# Side-chain changes in a minibinder for ribosomal protein bS20

The target is small ribosomal subunit protein bS20 from Neorickettsia sennetsu.

Target sequence: MANTASAKKMVRKIKRRTLVNKMRMSRIRTFVRKVRKAIAVGPKSAAAEALRVAQPEIHRGVTKGVLHKNRAARIVSRLSGHIKKMA

Starting minibinder: MKKLIKKVKKELQELVEEVKKFKNPDFYEDMKDIAQQFVDVVADNIKKSKGTMSDEELKKYILDRGSIIKSVMKDQLDELKEAQ

All structures and binding outcomes here are computed predictions rather than measurements.

## Binder helices 2 and 3, and positions away from the target

The first variant combines Q37I in binder helix 2 with Q76Y in helix 3. The original glutamines rest against target K37 and R36, respectively. With these changes, the binder is predicted to bind far less strongly. It has no reliable placement on the target, so contacts cannot tell us which change is responsible. The starting design remains the running best.

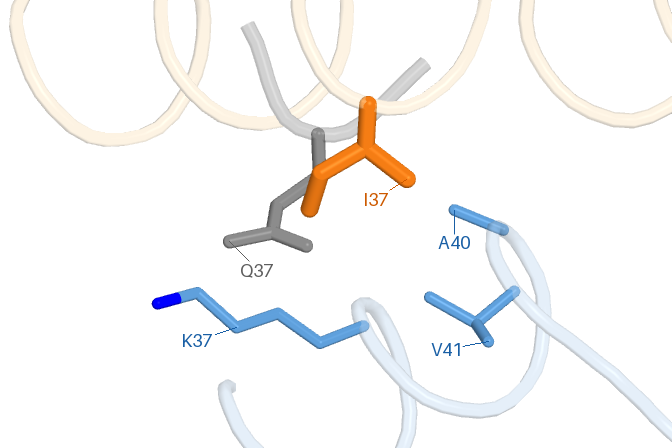
Binder Q37I near target K37, A40 and V41, with the old side chain gray, the new one orange and target residues blue. Only one of the repeated predictions is pictured each time, with dashes for its possible hydrogen bonds; the text counts only contacts that most of the models share.

Next come E11Y in binder helix 1 and N24K in a loop, where neither original residue keeps in contact with the target. When they are introduced, predicted binding holds about steady. The new side chains make no lasting contact either, which probably explains the result, although binder D33 gains a salt bridge to target R33. Neither change is kept.

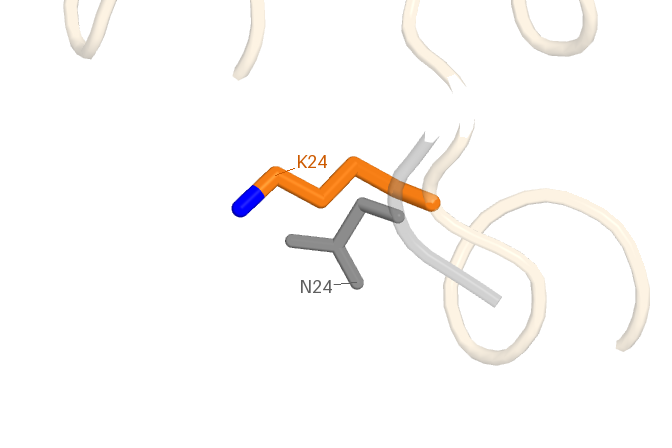
Binder N24K, with no target residue near enough to draw.

I68V and V72H both alter helix 3, where binder I68 touches target M86 and binder V72 sits among target R36, I39 and H82. Engineered into the running best, the pair greatly loosens predicted binding and is dropped. The modelled complex is too uncertain to read. Histidine may be too bulky or polar beside target I39, but its effect cannot be separated from shortening residue 68.

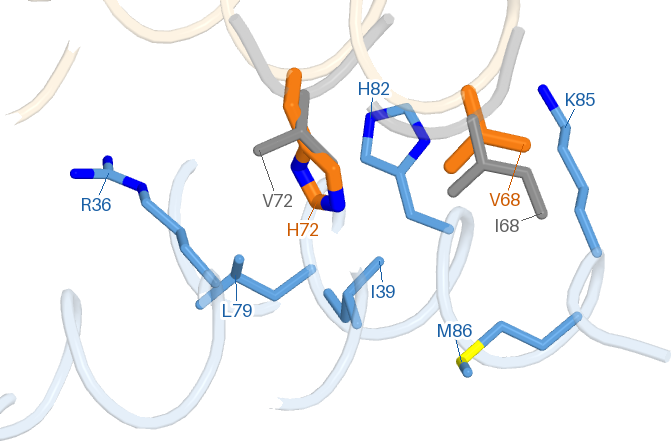
Binder V72H and I68V with target R36, I39, L79, H82, K85 and M86.

On the same helix, I69V trims a side chain lying against target I39 and A40, while S71G removes one that grazes target H82. Predicted binding improves, and this variant becomes the running best. Binder V69 keeps only the A40 contact, and G71 still grazes H82. Smaller residues might let the helix settle more comfortably, but the contacts offer no clear explanation.

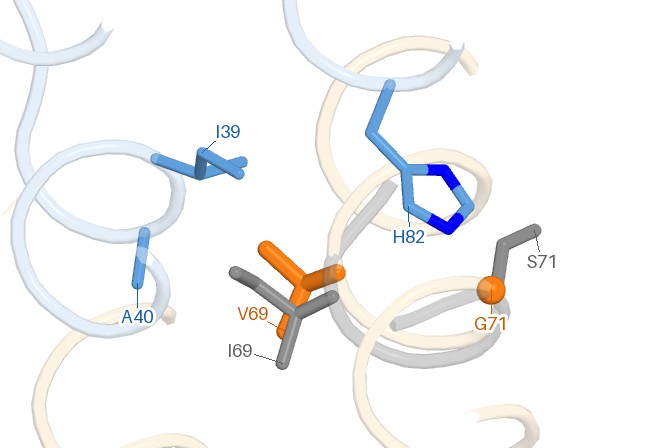
Binder I69V and S71G with target I39, A40 and H82.

V72D replaces the valine facing target R36, I39 and H82. It comes with D75E, which lengthens an aspartate that leans on target R78 and hydrogen-bonds to H82. In the modelled complex, this variant binds far less favorably than the running best, which stays. No dependable pose emerges. A plausible cause is the cost of stripping water from a carboxylate beside target I39, even with an arginine nearby, though D75E may contribute.

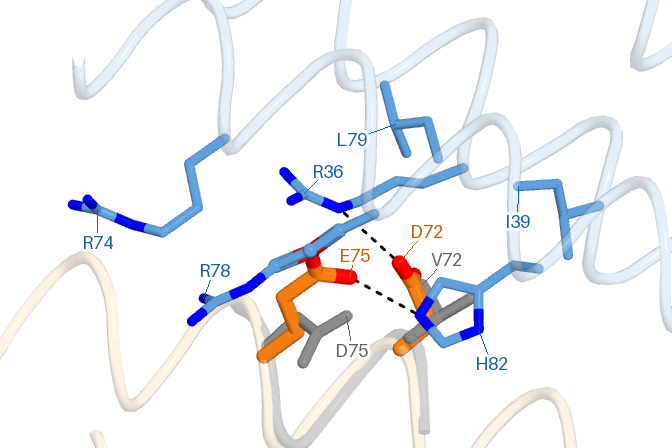
Binder D75E and V72D with target R36, I39, R74, R78, L79 and H82.

## Along the target helix from R29 to A40

I34L and I68R change binder isoleucines that touch target R36 and M86, respectively. Edited this way, the binder is expected to bind more strongly, and both changes carry forward. Binder L34 still meets R36, while R68 lies against target I39 and M86 and hydrogen-bonds to the I39 backbone. Binder R65 gives up its own bond to that backbone, and D33 loses its salt bridge to target K37. Arginine plausibly suits this spot because its long stem can cover nonpolar side chains while its tip reaches a carbonyl, but L34 may share the credit.

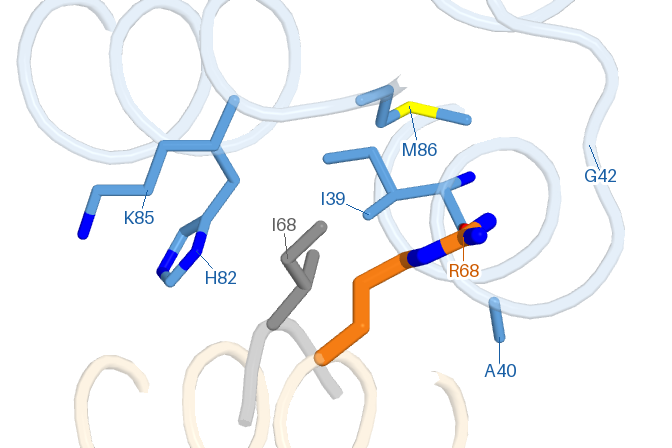
Binder I68R with target I39, A40, G42, H82, K85 and M86.

The next variant has D26E and Q76M. Binder D26 touches target R29 and makes a backbone hydrogen bond to it, while Q76 lies against target R36. When these changes enter the running best, predicted binding improves slightly, and both are kept. Binder E26 forms a salt bridge with R29, and M76 retains the R36 contact. Either glutamate's longer reach or methionine's fit against the arginine's hydrocarbon stem could supply the small gain.

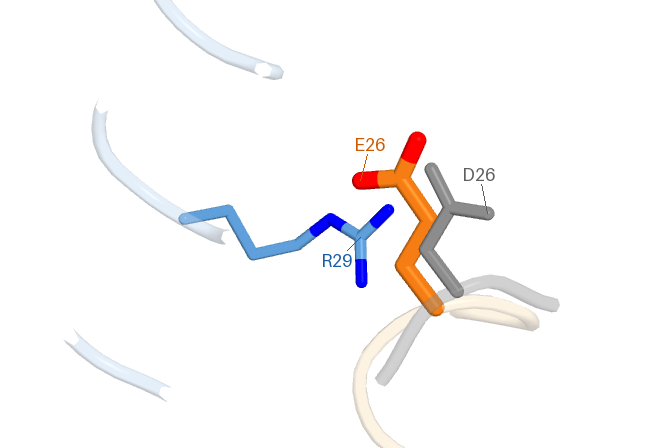
Binder D26E with target R29.

D30E and L34W sit a turn apart on helix 2. Binder D30 forms salt bridges with target R29 and R33, and L34 touches target R36. Together the changes loosen predicted binding and are discarded. Binder E30 pairs only with R33. W34 reaches target A40 as well as R36, but binder Q37 and V41 lose touch with target K37 and V41. The large ring may be nudging helix 2 away, and the lost salt bridge could also matter.

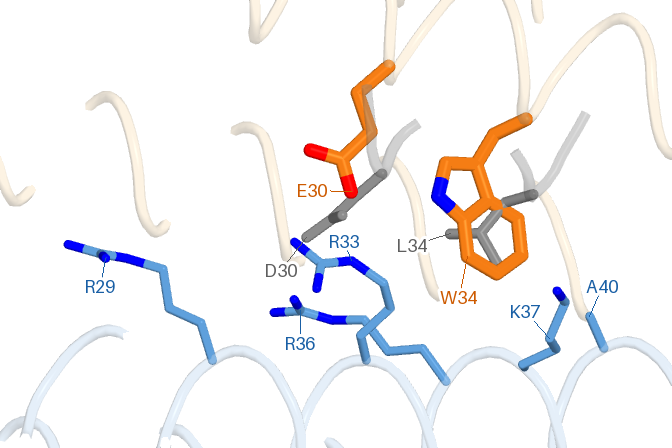
Binder L34W and D30E with target R29, R33, R36, K37 and A40.

L34I restores the original residue opposite target R36, and V72F puts a ring where valine meets target R36, I39 and H82. Computed binding worsens sharply, so the running best stands. The binder cannot be placed with confidence. Since earlier designs accommodate I34, crowding by phenylalanine is the likelier cause, although it is not tested alone.

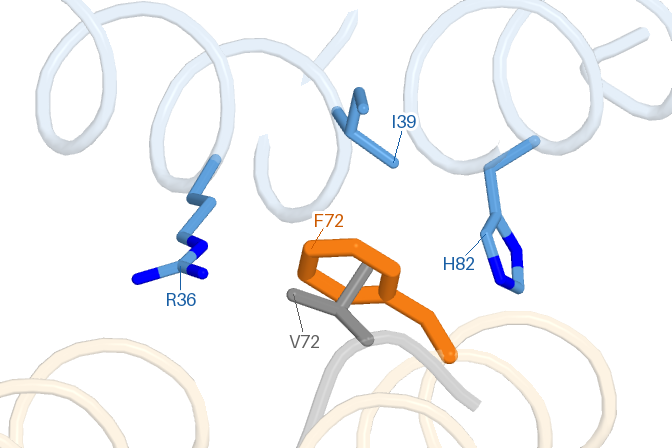
Binder V72F with target R36, I39 and H82.

## The arginines at either end of the site

D75E returns, now with E82A. Binder D75 contacts target R78 and H82, while E82 makes salt bridges to target R74 and R78. In the predicted complex, this variant binds far less favorably than the running best and is set aside. Binder E75 preserves the R78 contact and the hydrogen bond to H82, but A82 has no lasting partner, and L34 slips off target R36. Losing the charge pairing at binder position 82 seems the simplest explanation, though E75 cannot be cleared.

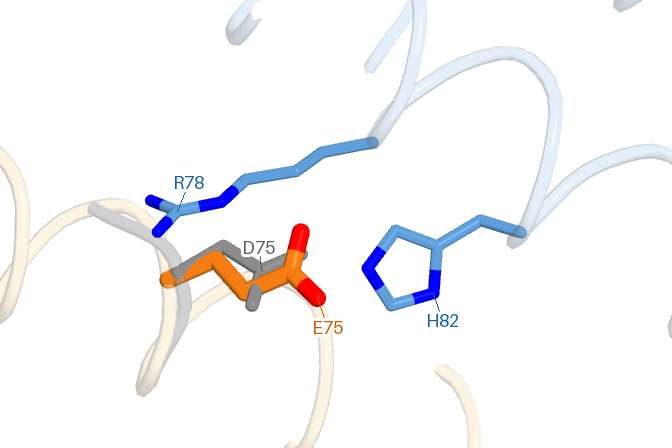
Binder D75E with target R78 and H82.

D30Y replaces the acid paired with target R29 and R33, and M76Q restores glutamine where methionine touches target R36. With this pair, the binder is predicted to bind less strongly, and neither change stays. Binder Y30 rests on R33 and hydrogen-bonds to its backbone, while Q76 hydrogen-bonds to R36. Binder E26 shifts toward R33, and L34 loses its R36 contact. The new hydrogen bonds may not make up for the aspartate's salt bridges and the lost packing.

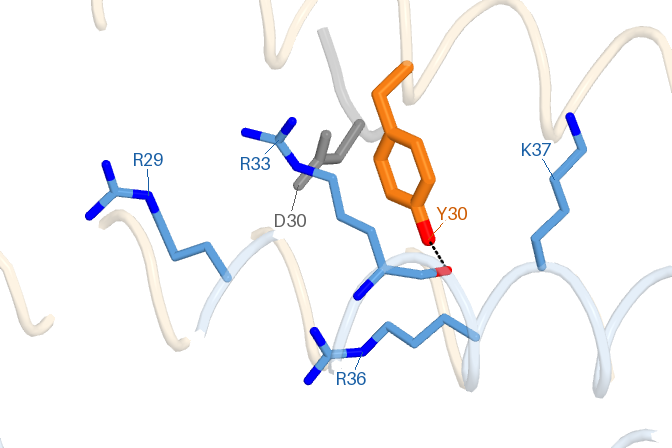
Binder D30Y with target R29, R33, R36 and K37.

## The patch around target I39 and H82

V72D is now paired with D78Y. Binder V72 contacts target R36, I39 and H82, whereas binder D78 only brushes target R78. When both are introduced, predicted binding declines steeply, leaving the running best unchanged. Again there is no trustworthy pose. The same result with different companion changes strengthens the inference that this patch rejects aspartate.

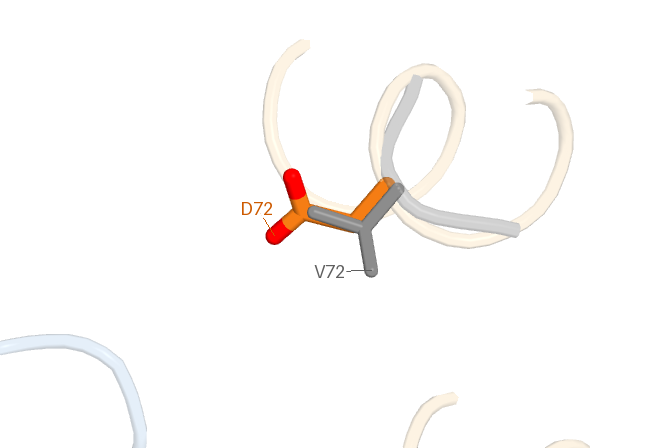
Binder V72D, with the old binder overlaid on the new pose and no target residue near enough to draw.

V72L lengthens that same valine, and A83V enlarges a binder residue that scarcely reaches target R71. Built into the running best, these changes tighten predicted binding, and both carry forward. Binder L72 meets the same target residues as valine, V83 remains marginal, and V69 loses contact with target A40. Leucine may fill the space more completely without the rigidity of a ring, though the contacts alone do not show this.

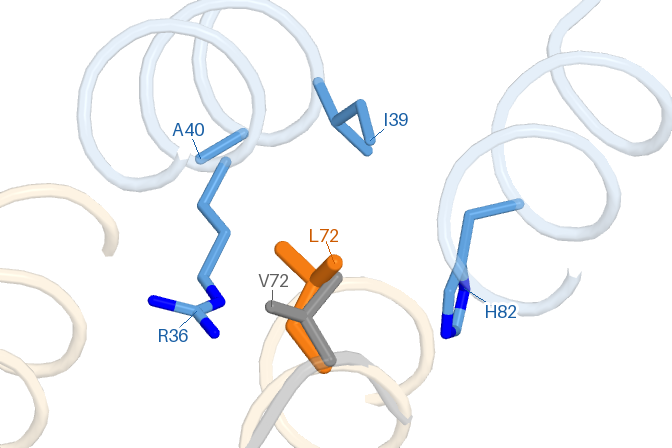
Binder V72L with target R36, I39, A40 and H82.

L72V shortens the leucine against target R36, I39 and H82, alongside I46V at a helix 2 position with no persistent target contact. Modelled binding worsens, so neither is adopted. Binder V72 keeps the same partners and V46 stays out of the interface, but R65 loses its hydrogen bond to the target A40 backbone. Because V83 is still present, this supports a preference for leucine at 72, although I46V could also disturb the binder's own packing.

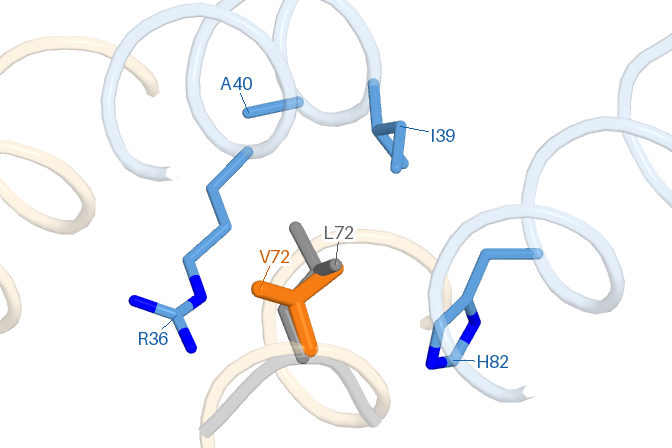
Binder L72V with target R36, I39, A40 and H82.

Q37N shortens the glutamine touching target K37. R68N replaces the arginine that covers target I39 and M86 and bonds to the I39 backbone. In the computed complex, this variant binds less favorably than the running best and is not kept. Binder N37 still touches K37, while N68 switches to target H82 and K85, hydrogen-bonding to H82. Asparagine is probably too short to span I39 and M86, though Q37N may add to the loss.

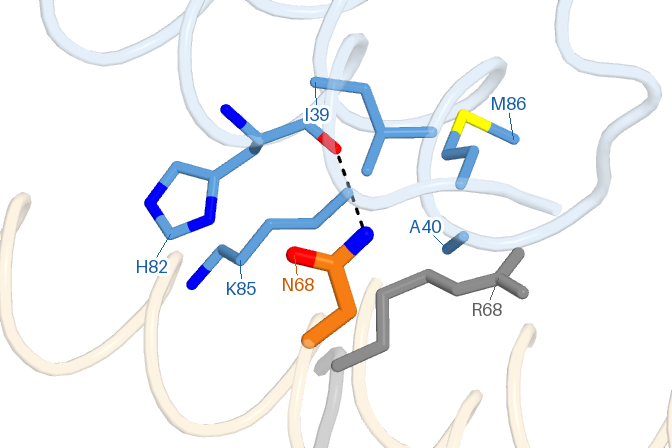
Binder R68N with target I39, A40, H82, K85 and M86.

## The whole interface

The best design overall carries D26E, I34L, I68R, I69V, S71G, V72L, Q76M and A83V, and is predicted to bind far better than the starting design, with a confidently modelled interface.

Final sequence: MKKLIKKVKKELQELVEEVKKFKNPEFYEDMKDLAQQFVDVVADNIKKSKGTMSDEELKKYILDRGSRVKGLMKDMLDELKEVQ

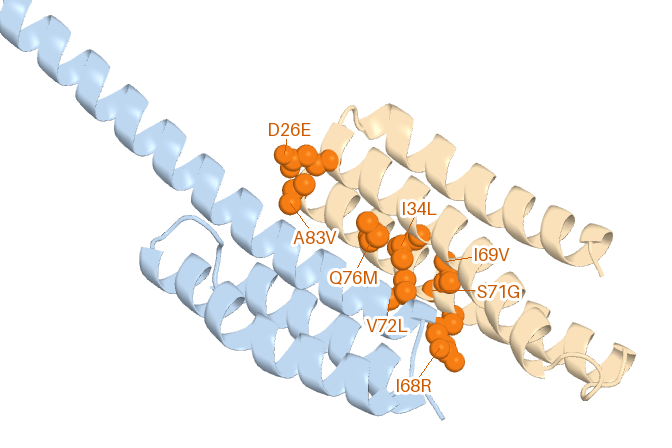
The whole final complex, with the target pale blue, the binder pale orange and side chains that differ from the start as orange spheres.

The predictions favor a nonpolar center flanked by acids. At the center, binder position 72 does best with a medium aliphatic side chain, leucine among those tried, against target R36, I39 and H82. Binder L34 and M76 also lie against R36, while E79 pairs with its charge. Nearby, binder R65 and R68 reach the target backbone from I39 to V41, with R68 also covering M86.

On the flanks, the predictions favor keeping binder D30 opposite target R29 and R33, E26 beside target R29, D75 at target H82, and E82 opposite target R74 and R78. They disfavor variants with aspartate or a ring at binder position 72, tryptophan at 34, asparagine at 68, or no acid at 30 or 82. Every variant changes two residues, so these single-position preferences remain inferences, best supported at position 72.